Nanobody mutations at a helical site on a DUF4031 domain

A leucine on one helix of the target, a DUF4031 domain-containing protein, lies among alanines and a methionine in the site considered here. The site extends to a second helix and adjoining loops, with charged side chains around its edge. The binder is a nanobody. All structures and effects on binding are computed from a model of the interface, and none is measured.

Target sequence: MAVYVDDMKWPFKGMVMCHMLADTTEELHAMAALLGMERRWVQYPGTPKEHYDIPMQRRVLAVEAGAIEVNWRFVVGLIRSRRDDAT

Starting nanobody sequence: QVKLEESGGGLVQAGRSLRLSCAASEHFSSILAMGWFRQAPGKERESVAVIRLGDGSTSYADSVKGRFTISRDNAKKTLYLQMNSLKPEDTAVYYCAALGKSLVRALSWGQGTQVTVSS

Co-folded model of the target and the binder:
């Protein structure tokens, strides 16, 4: 089971943000909690788009812990694959 | 891969205290973060308390703030959860988790220890 961090970057409150997704919802929430994200910050819970917006400082920690760096095209493909598997 | 072994669970009356321990197979210098999670029957596993080992910062679930304290002993490679003022709602299997620095197997879980709080 894997965790992914993308290369989409945008400013937010003095930080630079990216997306974090995972193969399972359980793994996503556990990784997020260990990185210091609050559960209520999850985006699109219960859907194929479920992810966290994380700052670059936390992205560094995620990659050190084995998260796979991906581009936005990979993320789009992952979401599409989840919709197909769910049907 | 970090191996984790929980202990200290059991049956306890509401209002009393319990201390959970989690022994790690590696020195904390090779671990980025550790935490306690719990899962009650029919519920999703939820985070309880997390400590980031680089800077010592902690996070707690709202339901346990002021009652639970996460701490560590670097020499014993042991993580603790001091649980005070226990409530029946705290009844769950408690799991220790570690986020290692390894690129192969980052997230490790213990086997879990049952905590049961009777009213």
């Amino acid at each position: 089971m894997a965790v992914y961090v993308d290369d989409m970057k945008w400013p937010f409150k003095g930080m630079v943000m990216c997306h974090m997704l995972a193969d399972t919802t359980e793994e996503l929430h556990a990784m997020a909690a260990l990185l210091g994200m609050e559960r209520r910050w999850v985006q699109y819970p219960g859907t194929p788009k479920e992810h966290y917006d994380i700052p670059m400082q936390r992205r560094v920690l995620a990659v050190e812990a084995g998260a796979i760096e991906v581009n936005w095209r990979f993320v789009v493909g992952l979401i599409r694959s989840r919709r197909d598997d769910a049907t | 891969q970090v191996k984790l072994e929980e202990s200290g669970g059991g049956l306890v009356q509401a209002g009393r205290s319990l201390r959970l321990s989690c022994a790690a197979s590696e020195h904390f210098s090779s671990i980025l973060a550790m935490g306690w999670f719990r899962q009650a029957p029919g519920k999703e596993r939820e985070s309880v308390a997390v400590i980031r080992l680089g800077d010592g910062s902690t996070s707690y679930a709202d339901s346990v703030k002021g009652r639970f304290t996460i701490s560590r002993d670097n020499a014993k490679k042991t993580l603790y959860l001091q649980m005070n003022s226990l409530k029946p709602e705290d009844t769950a299997v408690y799991y220790c988790a570690a986020l290692g620095k390894s690129l192969v197997r980052a997230l490790s879980w213990g086997q879990g220890t049952q905590v049961t709080v009777s009213s």

Residues are numbered sequentially along each chain, without an antibody numbering scheme. Mutations always refer to the binder. Each design is made from, and compared with, the parent sequence, meaning the best design up to that point.

(1) G35L/R52L changes Gly35 in CDR1, which grazes target Leu34, and Arg52 in CDR2, which lies near the like charge of target Arg58. The design ranks far worse, and no reliable complex is obtained. Removing the repulsion is evidently not enough. Position 35 usually faces into the nanobody fold, so leucine may crowd it, although either mutation could be responsible.

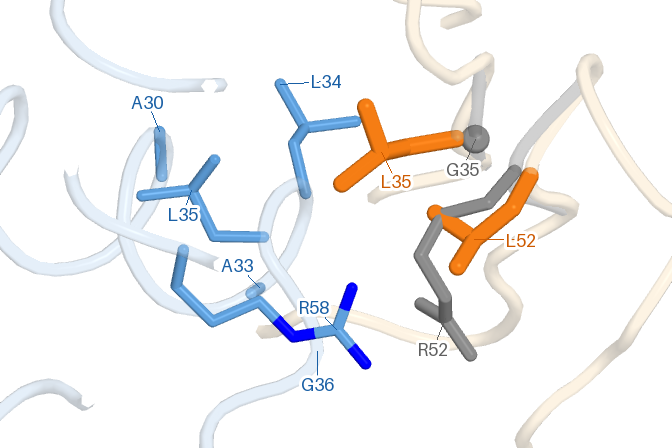
G35L/R52L is laid onto the parent pose near target Leu34 and Arg58, with old side chains in gray, new ones in orange and target residues in blue. Each close-up shows one of several predicted models, with close polar atoms joined by dashes; a bond that most other predictions lack is treated as absent in the text.

(2) L32I/A106S alters Leu32 in CDR1, which rests against target Glu64 and Ala65, and Ala106 in CDR3, which also rests on Ala65. Predicted binding is much stronger, and this becomes the parent sequence. Ile32 keeps the old contacts and reaches target Leu61, while Ser106 adds a hydrogen bond to the Ala65 backbone. Binder Ser102 also gains a backbone-to-backbone hydrogen bond with target Glu64. Wider nonpolar packing and better anchoring of CDR3 probably both help, but their shares cannot be separated here.

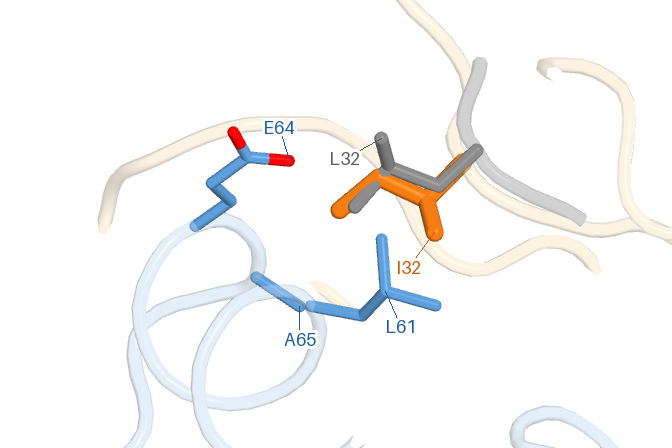
L32I is shown with target Leu61, Glu64 and Ala65.

(3) R52Q/G100A replaces Arg52, still close to target Arg58, and Gly100 in CDR3, which only brushes target Glu64 and Ala65. The design ranks about level with the parent and is not kept. Gln52 hydrogen-bonds to the backbone of target Leu34, and Ala100 remains as peripheral as the glycine. The arginine pairing therefore seems to cost little, unless the two mutations offset each other.

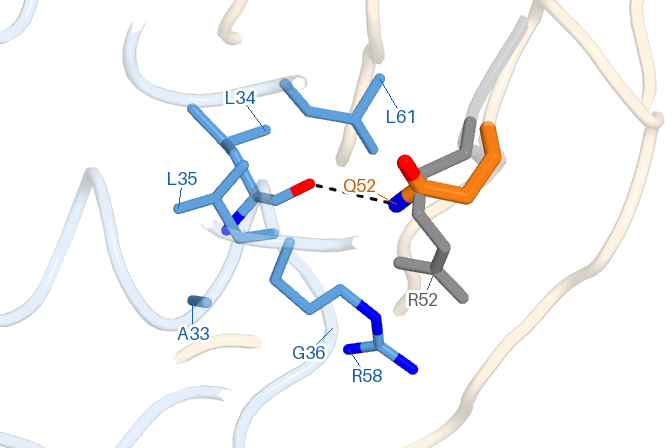
R52Q is shown near target Leu34, Leu35 and Arg58.

(4) I32V/L99Q involves two nonpolar contacts: Ile32 on target Leu61, Glu64 and Ala65, and Leu99 of CDR3 on target Met31, Leu34 and Ala65. This is expected to be a much weaker binder, and the model cannot place it with confidence. Valine shortens one contact while glutamine brings a polar amide to a hydrophobic patch, and either could undermine the packing.

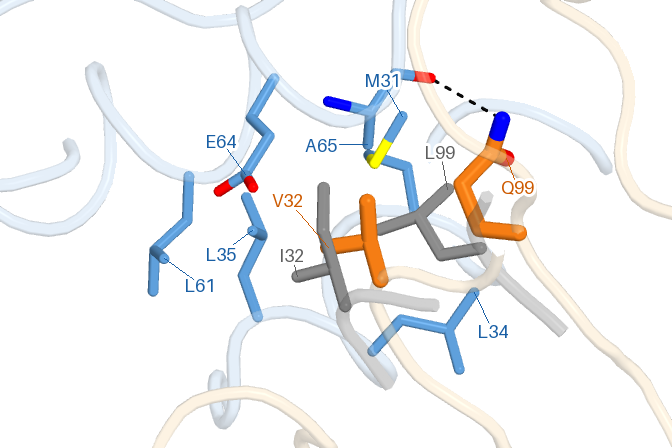
I32V/L99Q is shown with target Met31, Leu34, Leu61 and Ala65.

(5) R52E/L99M reverses the charge beside target Arg58 and exchanges the leucine that covers target Met31, Leu34 and Ala65. It ranks far below the parent, with no dependable pose. Any attraction between Glu52 and Arg58 fails to rescue it. Methionine is hydrophobic but unbranched and flexible, so shape may matter at position 99, provided the glutamate is not the cause.

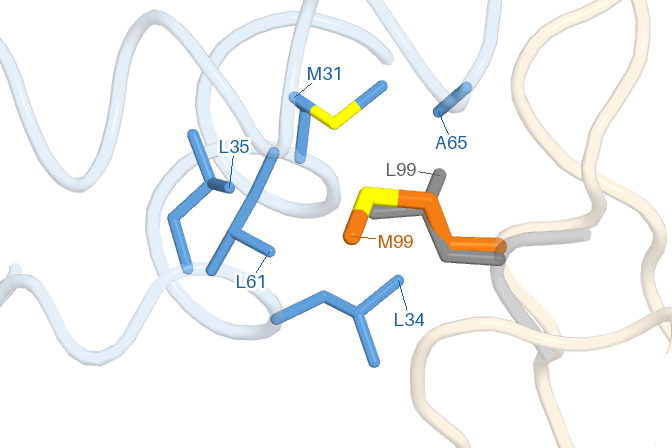
L99M is shown with target Met31, Leu34, Leu35 and Ala65.

(6) R52T/S106R again removes the arginine near target Arg58, and replaces the serine that packs against target Ala65 and bonds to its backbone. Predicted binding is much weaker, and the docking is uncertain. Arginine at 106 gives up the hydroxyl and puts a charge near a largely nonpolar surface, a plausible penalty that is confounded with the effect of Thr52.

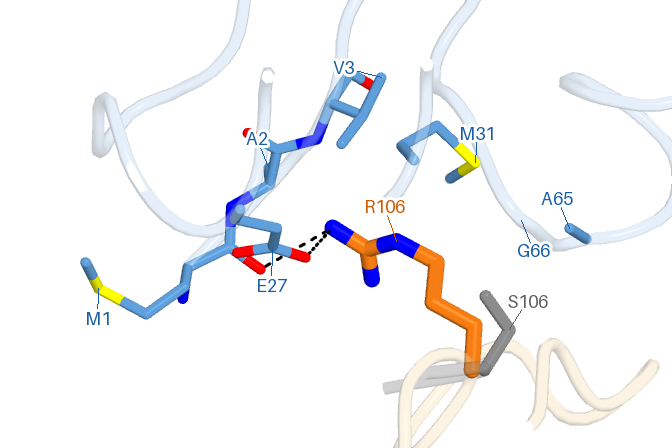
S106R is shown near target Glu27, Met31, Ala65 and Gly66.

(7) G35D/L103F changes two residues with marginal contacts, Gly35 near target Leu34 and Leu103 of CDR3 near target Gly66. The pair ranks far worse and yields no trustworthy complex. Such light contacts do not explain the loss. As in design 1, a side chain at position 35 may be hard to accommodate, particularly a charged one.

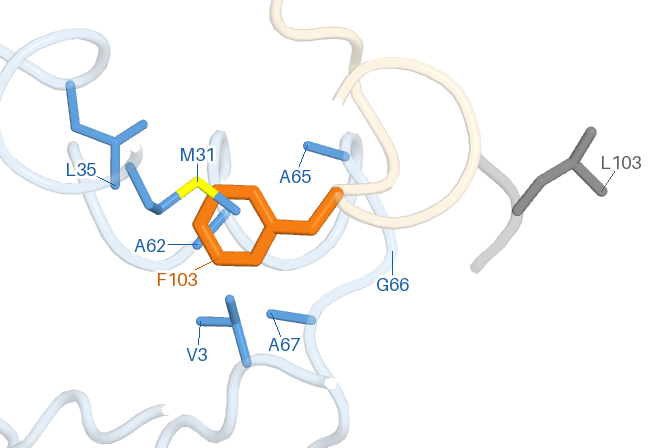
L103F is laid onto the parent pose near target Met31, Ala65 and Gly66.

(8) In G100P/K101G, the outgoing Gly100 skims target Glu64 and Ala65, and Lys101 skims Glu64. A much weaker binder is predicted, without a settled pose. Little direct contact is at stake, so the cause may be the conformation of CDR3, with proline restricting one backbone position and glycine loosening the next.

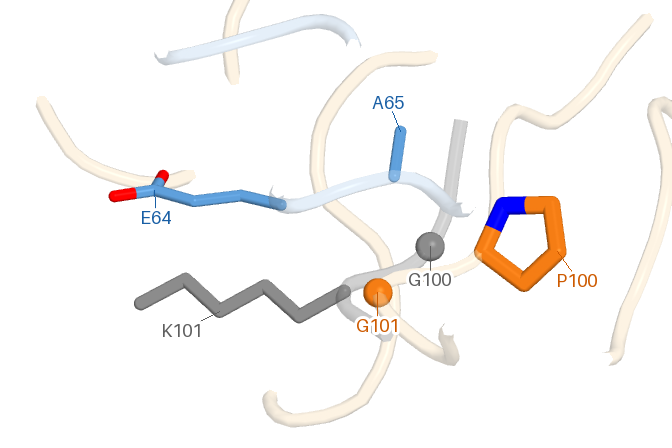
G100P/K101G is shown beside target Glu64 and Ala65.

(9) G100P/S102Y changes the same lightly touching glycine together with Ser102, whose backbone bonds to that of target Glu64. The design ranks far worse. Pro100 stays peripheral, Tyr102 only grazes Glu64, and binder Ser106 loses both its bond and its packing with target Ala65. Binder Leu107 gains contact with target Ala30, Met31 and Leu34. The loop appears to shift, and its new packing does not seem to repay the lost hydrogen bonds.

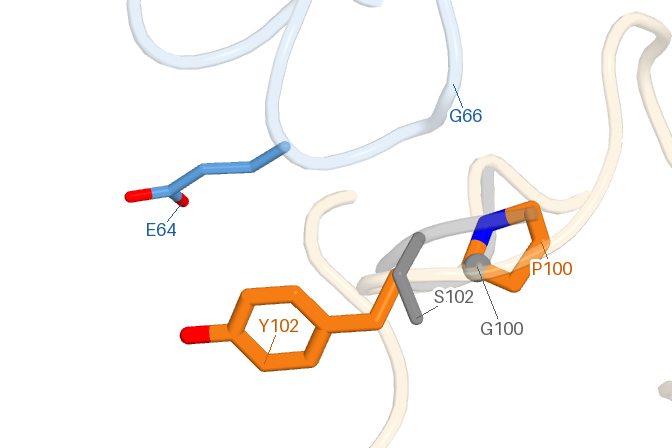
G100P/S102Y is shown with target Glu64 and Gly66.

(10) I32N/G100F replaces the isoleucine lying on target Leu61, Glu64 and Ala65, and the glycine at the margin of the latter two. Predicted binding weakens sharply, and no convincing complex emerges. Asparagine is a poor partner for nonpolar Leu61 and Ala65, and phenylalanine may be too bulky for this part of the loop.

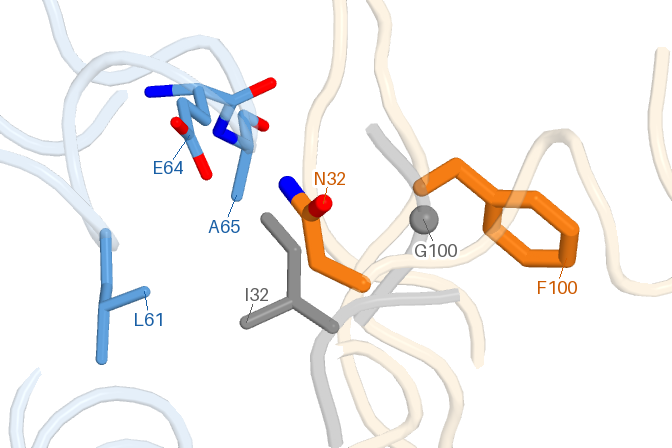
I32N/G100F is shown with target Leu61, Glu64 and Ala65.

(11) L99N/S106P alters the leucine on target Met31, Leu34 and Ala65, and the serine bonded to the Ala65 backbone. It ranks far worse, with its placement unresolved. Asparagine offers less hydrophobic surface, and proline has neither a hydroxyl nor a backbone NH to donate a hydrogen bond, so both mutations are plausible causes.

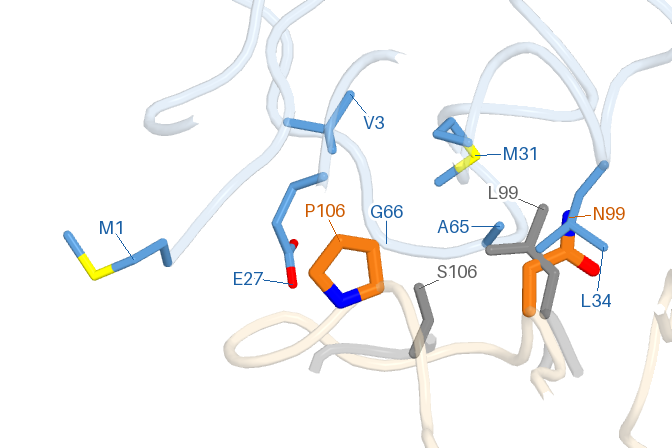
L99N/S106P is shown with target Met31, Leu34, Ala65 and Gly66.

(12) G100A/S106A adds a methyl group to the glycine near target Glu64 and Ala65, and removes the hydroxyl from the serine bonded to Ala65. The result ranks worse than the parent. Ala106 still packs against Ala65 but makes no hydrogen bond, and Ala100 hardly touches the target. Since Ala100 appears tolerated in design 3, the missing bond is the likelier explanation.

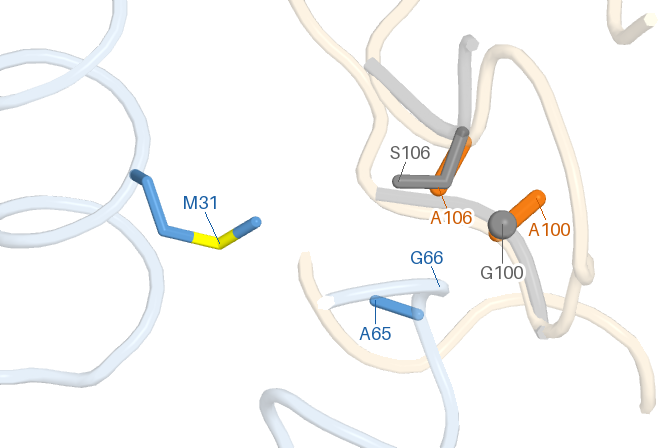
G100A/S106A is shown with target Met31, Ala65 and Gly66.

(13) S102H/L103T changes Ser102, with its backbone bond to target Glu64, and Leu103, at the fringe of target Gly66. Predicted binding is essentially unchanged, and the parent is retained. His102 preserves the bond and adds packing on Glu64, while Thr103 lightly touches Ala65 and Gly66. A bond between backbones can survive a change of side chain, which probably accounts for the tolerance.

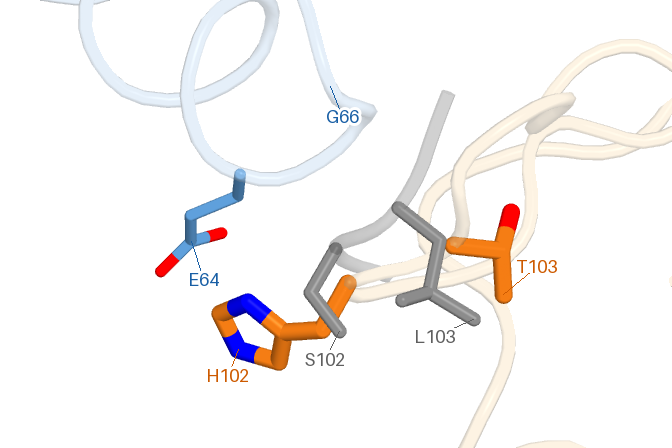
S102H/L103T is shown with target Glu64 and Gly66.

(14) L99N/L103I pairs replacement of the leucine on target Met31, Leu34 and Ala65 with a conservative exchange near target Gly66. The design is expected to bind much more weakly, and the model finds no firm pose. Because position 103 accepts threonine in design 13, suspicion falls mainly on the polar Asn99.

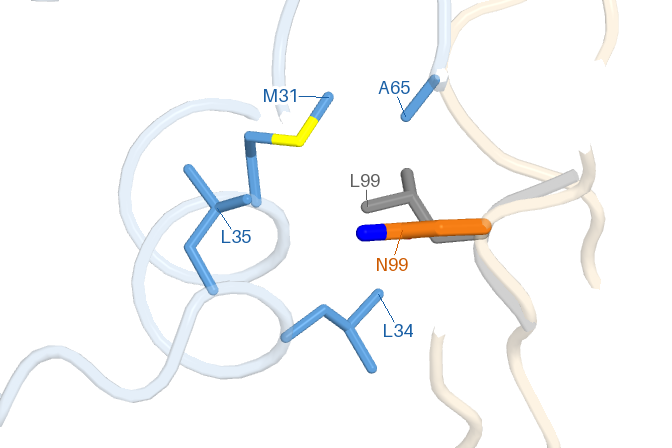
L99N is shown with target Met31, Leu34, Leu35 and Ala65.

(15) G100A/S106G changes the glycine that brushes target Glu64 and Ala65, and the serine that packs on and bonds to Ala65. This design ranks better and becomes the parent sequence. Gly106 makes a backbone-to-backbone hydrogen bond with Ala65, and binder Arg105 gains a salt bridge with target Glu27, while Ala100 remains marginal. Design 12 differs only in having alanine at 106, so the advantage over it belongs to glycine. Its conformational freedom probably lets the loop backbone approach the end of the target helix.

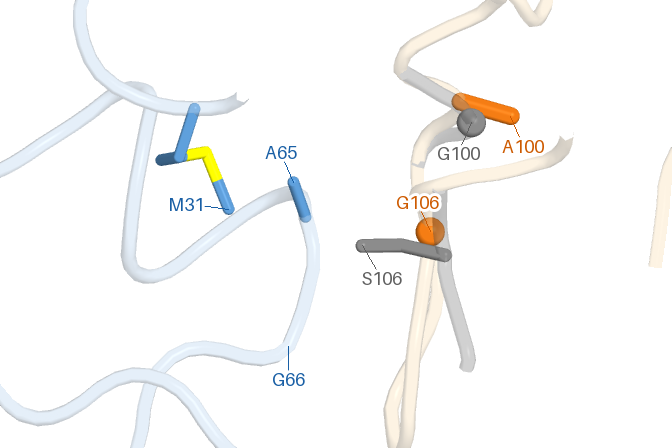
G100A/S106G is shown with target Met31, Ala65 and Gly66.

(16) V104S/L107Y alters two CDR3 residues, Val104, in faint contact with target Gly66, and Leu107, which lies against target Glu27. Predicted binding is much weaker than for the new parent. Tyr107 keeps the packing and hydrogen-bonds to Glu27, Ser104 grazes Ala65 and Gly66, and binder Arg45 forms a salt bridge with target Glu26. These contacts do not explain the decline, and they show that added polar interactions need not improve a design.

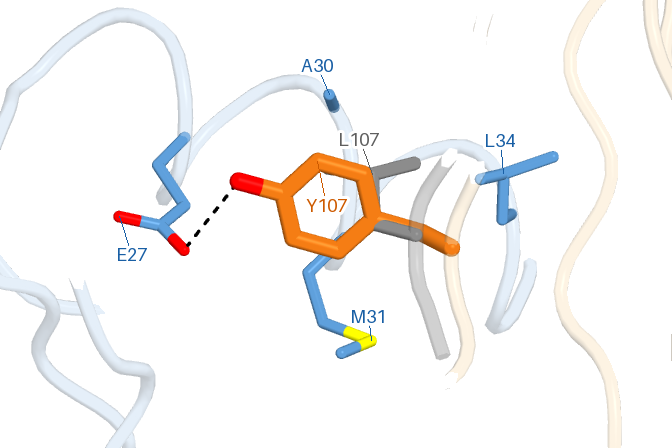
L107Y is shown with target Glu27, Ala30, Met31 and Leu34.

(17) L99N/L103F replaces Leu99, which in this parent covers target Leu35 as well as Met31, Leu34 and Ala65, and Leu103, which skims target Gly66. It ranks far worse. Asn99 no longer reaches Leu35, and Phe103 has no persistent contact. The backbone bonds from binder Ser102 to target Gly66 and from binder Gly106 to target Ala65 disappear, as does the Arg105 salt bridge. Binder Arg45 pairs with target Glu26, and binder Leu107 gains a backbone hydrogen bond to target Glu27 and packing on Ala30. The pattern suggests that Leu99 helps hold CDR3 in register, though Phe103 may contribute to the shift.

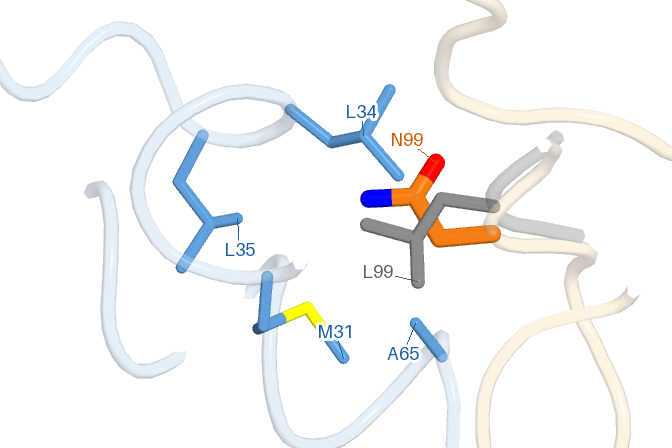
L99N is shown in the newer parent with target Met31, Leu34, Leu35 and Ala65.

(18) L99W/L107H puts aromatic rings in place of Leu99, on the same nonpolar patch, and Leu107, on target Glu27. A much weaker binder is expected. Trp99 touches target Leu34 and bonds to the Ala30 backbone but leaves Met31, Leu35 and Ala65, while His107 rests on Ala30. Binder Arg52 gains a bond to the Leu34 backbone, yet binder Ala33, Phe37 and Val50 all lose their packing on that leucine. The large indole may be prying the surfaces apart.

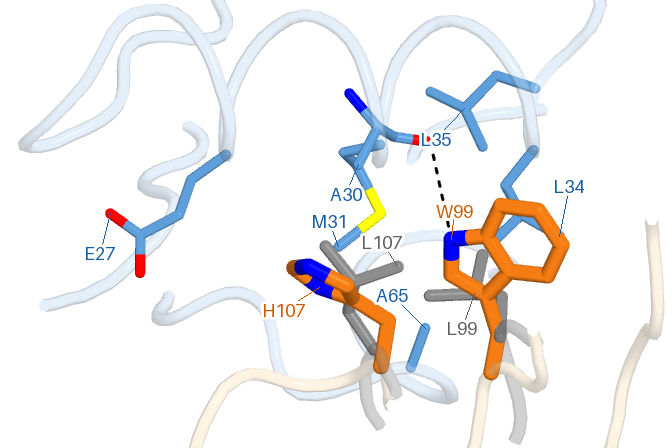
L99W/L107H is shown with target Glu27, Ala30, Met31 and Leu34.

(19) R105Y/G106F replaces the arginine paired with target Glu27 and the glycine bonded to the backbone of target Ala65. The design ranks about the same, and the parent stays. Tyr105 spreads over target Ala2, Val3, Glu27, Met31 and Gly66 and makes a backbone-to-backbone bond with Gly66, whereas Phe106 only skims Ala65. Binder Leu107 takes up contact with target Leu34 as Leu99 loses it, and binder Arg52 bonds to the Leu34 backbone and packs on Leu35. The new contacts apparently balance those lost, so a large residue at 106 is tolerable in this arrangement.

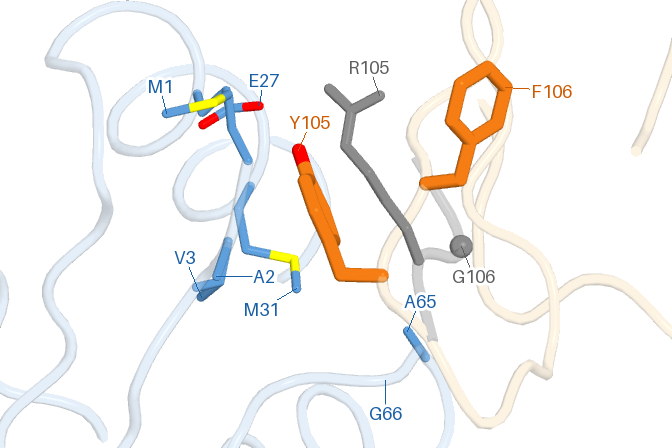
R105Y/G106F is shown with target Ala2, Val3, Glu27, Met31, Ala65 and Gly66.

The best design overall is design 15, which carries L32I/G100A/S106G relative to the start. It ranks far better than the starting nanobody, and its predicted interface is of moderate confidence.

Final nanobody sequence: QVKLEESGGGLVQAGRSLRLSCAASEHFSSIIAMGWFRQAPGKERESVAVIRLGDGSTSYADSVKGRFTISRDNAKKTLYLQMNSLKPEDTAVYYCAALAKSLVRGLSWGQGTQVTVSS

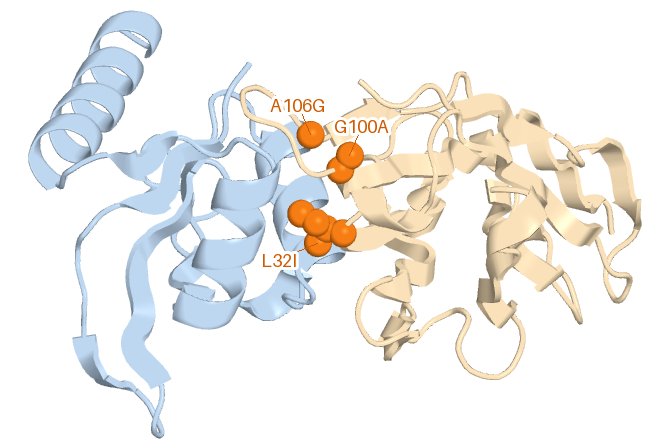
The final complex is shown with the target in pale blue, the binder in pale orange and the side chains that differ from the start as orange spheres.

The predictions favor a binder that covers target Leu34 and its neighbors with closely fitting nonpolar side chains. Binder Ala33, Phe37, Val50 and Leu99 surround that leucine, Trp109 lies on target Ala30, and Ile32 reaches target Leu61, Glu64 and Ala65. Leucine is the preferred residue at 99, since every design with a polar, unbranched or aromatic replacement ranks far worse, although each carries a second mutation. With the same caveat, shorter or polar residues at 32, side chains at 35 and proline in CDR3 are best avoided.

Around this core, the predictions favor a CDR3 that hydrogen-bonds to the target backbone from Glu64 to Gly66, through the binder backbone at 102 and a glycine, or less favorably a serine, at 106. Small residues suit position 100. Salt bridges from binder Glu44 to target Arg39 and from binder Arg105 to target Glu27 complete the rim, where binder Leu107 also packs on Glu27. Extra contacts bring no predicted gain when they come at the expense of the Leu34 packing or these backbone bonds.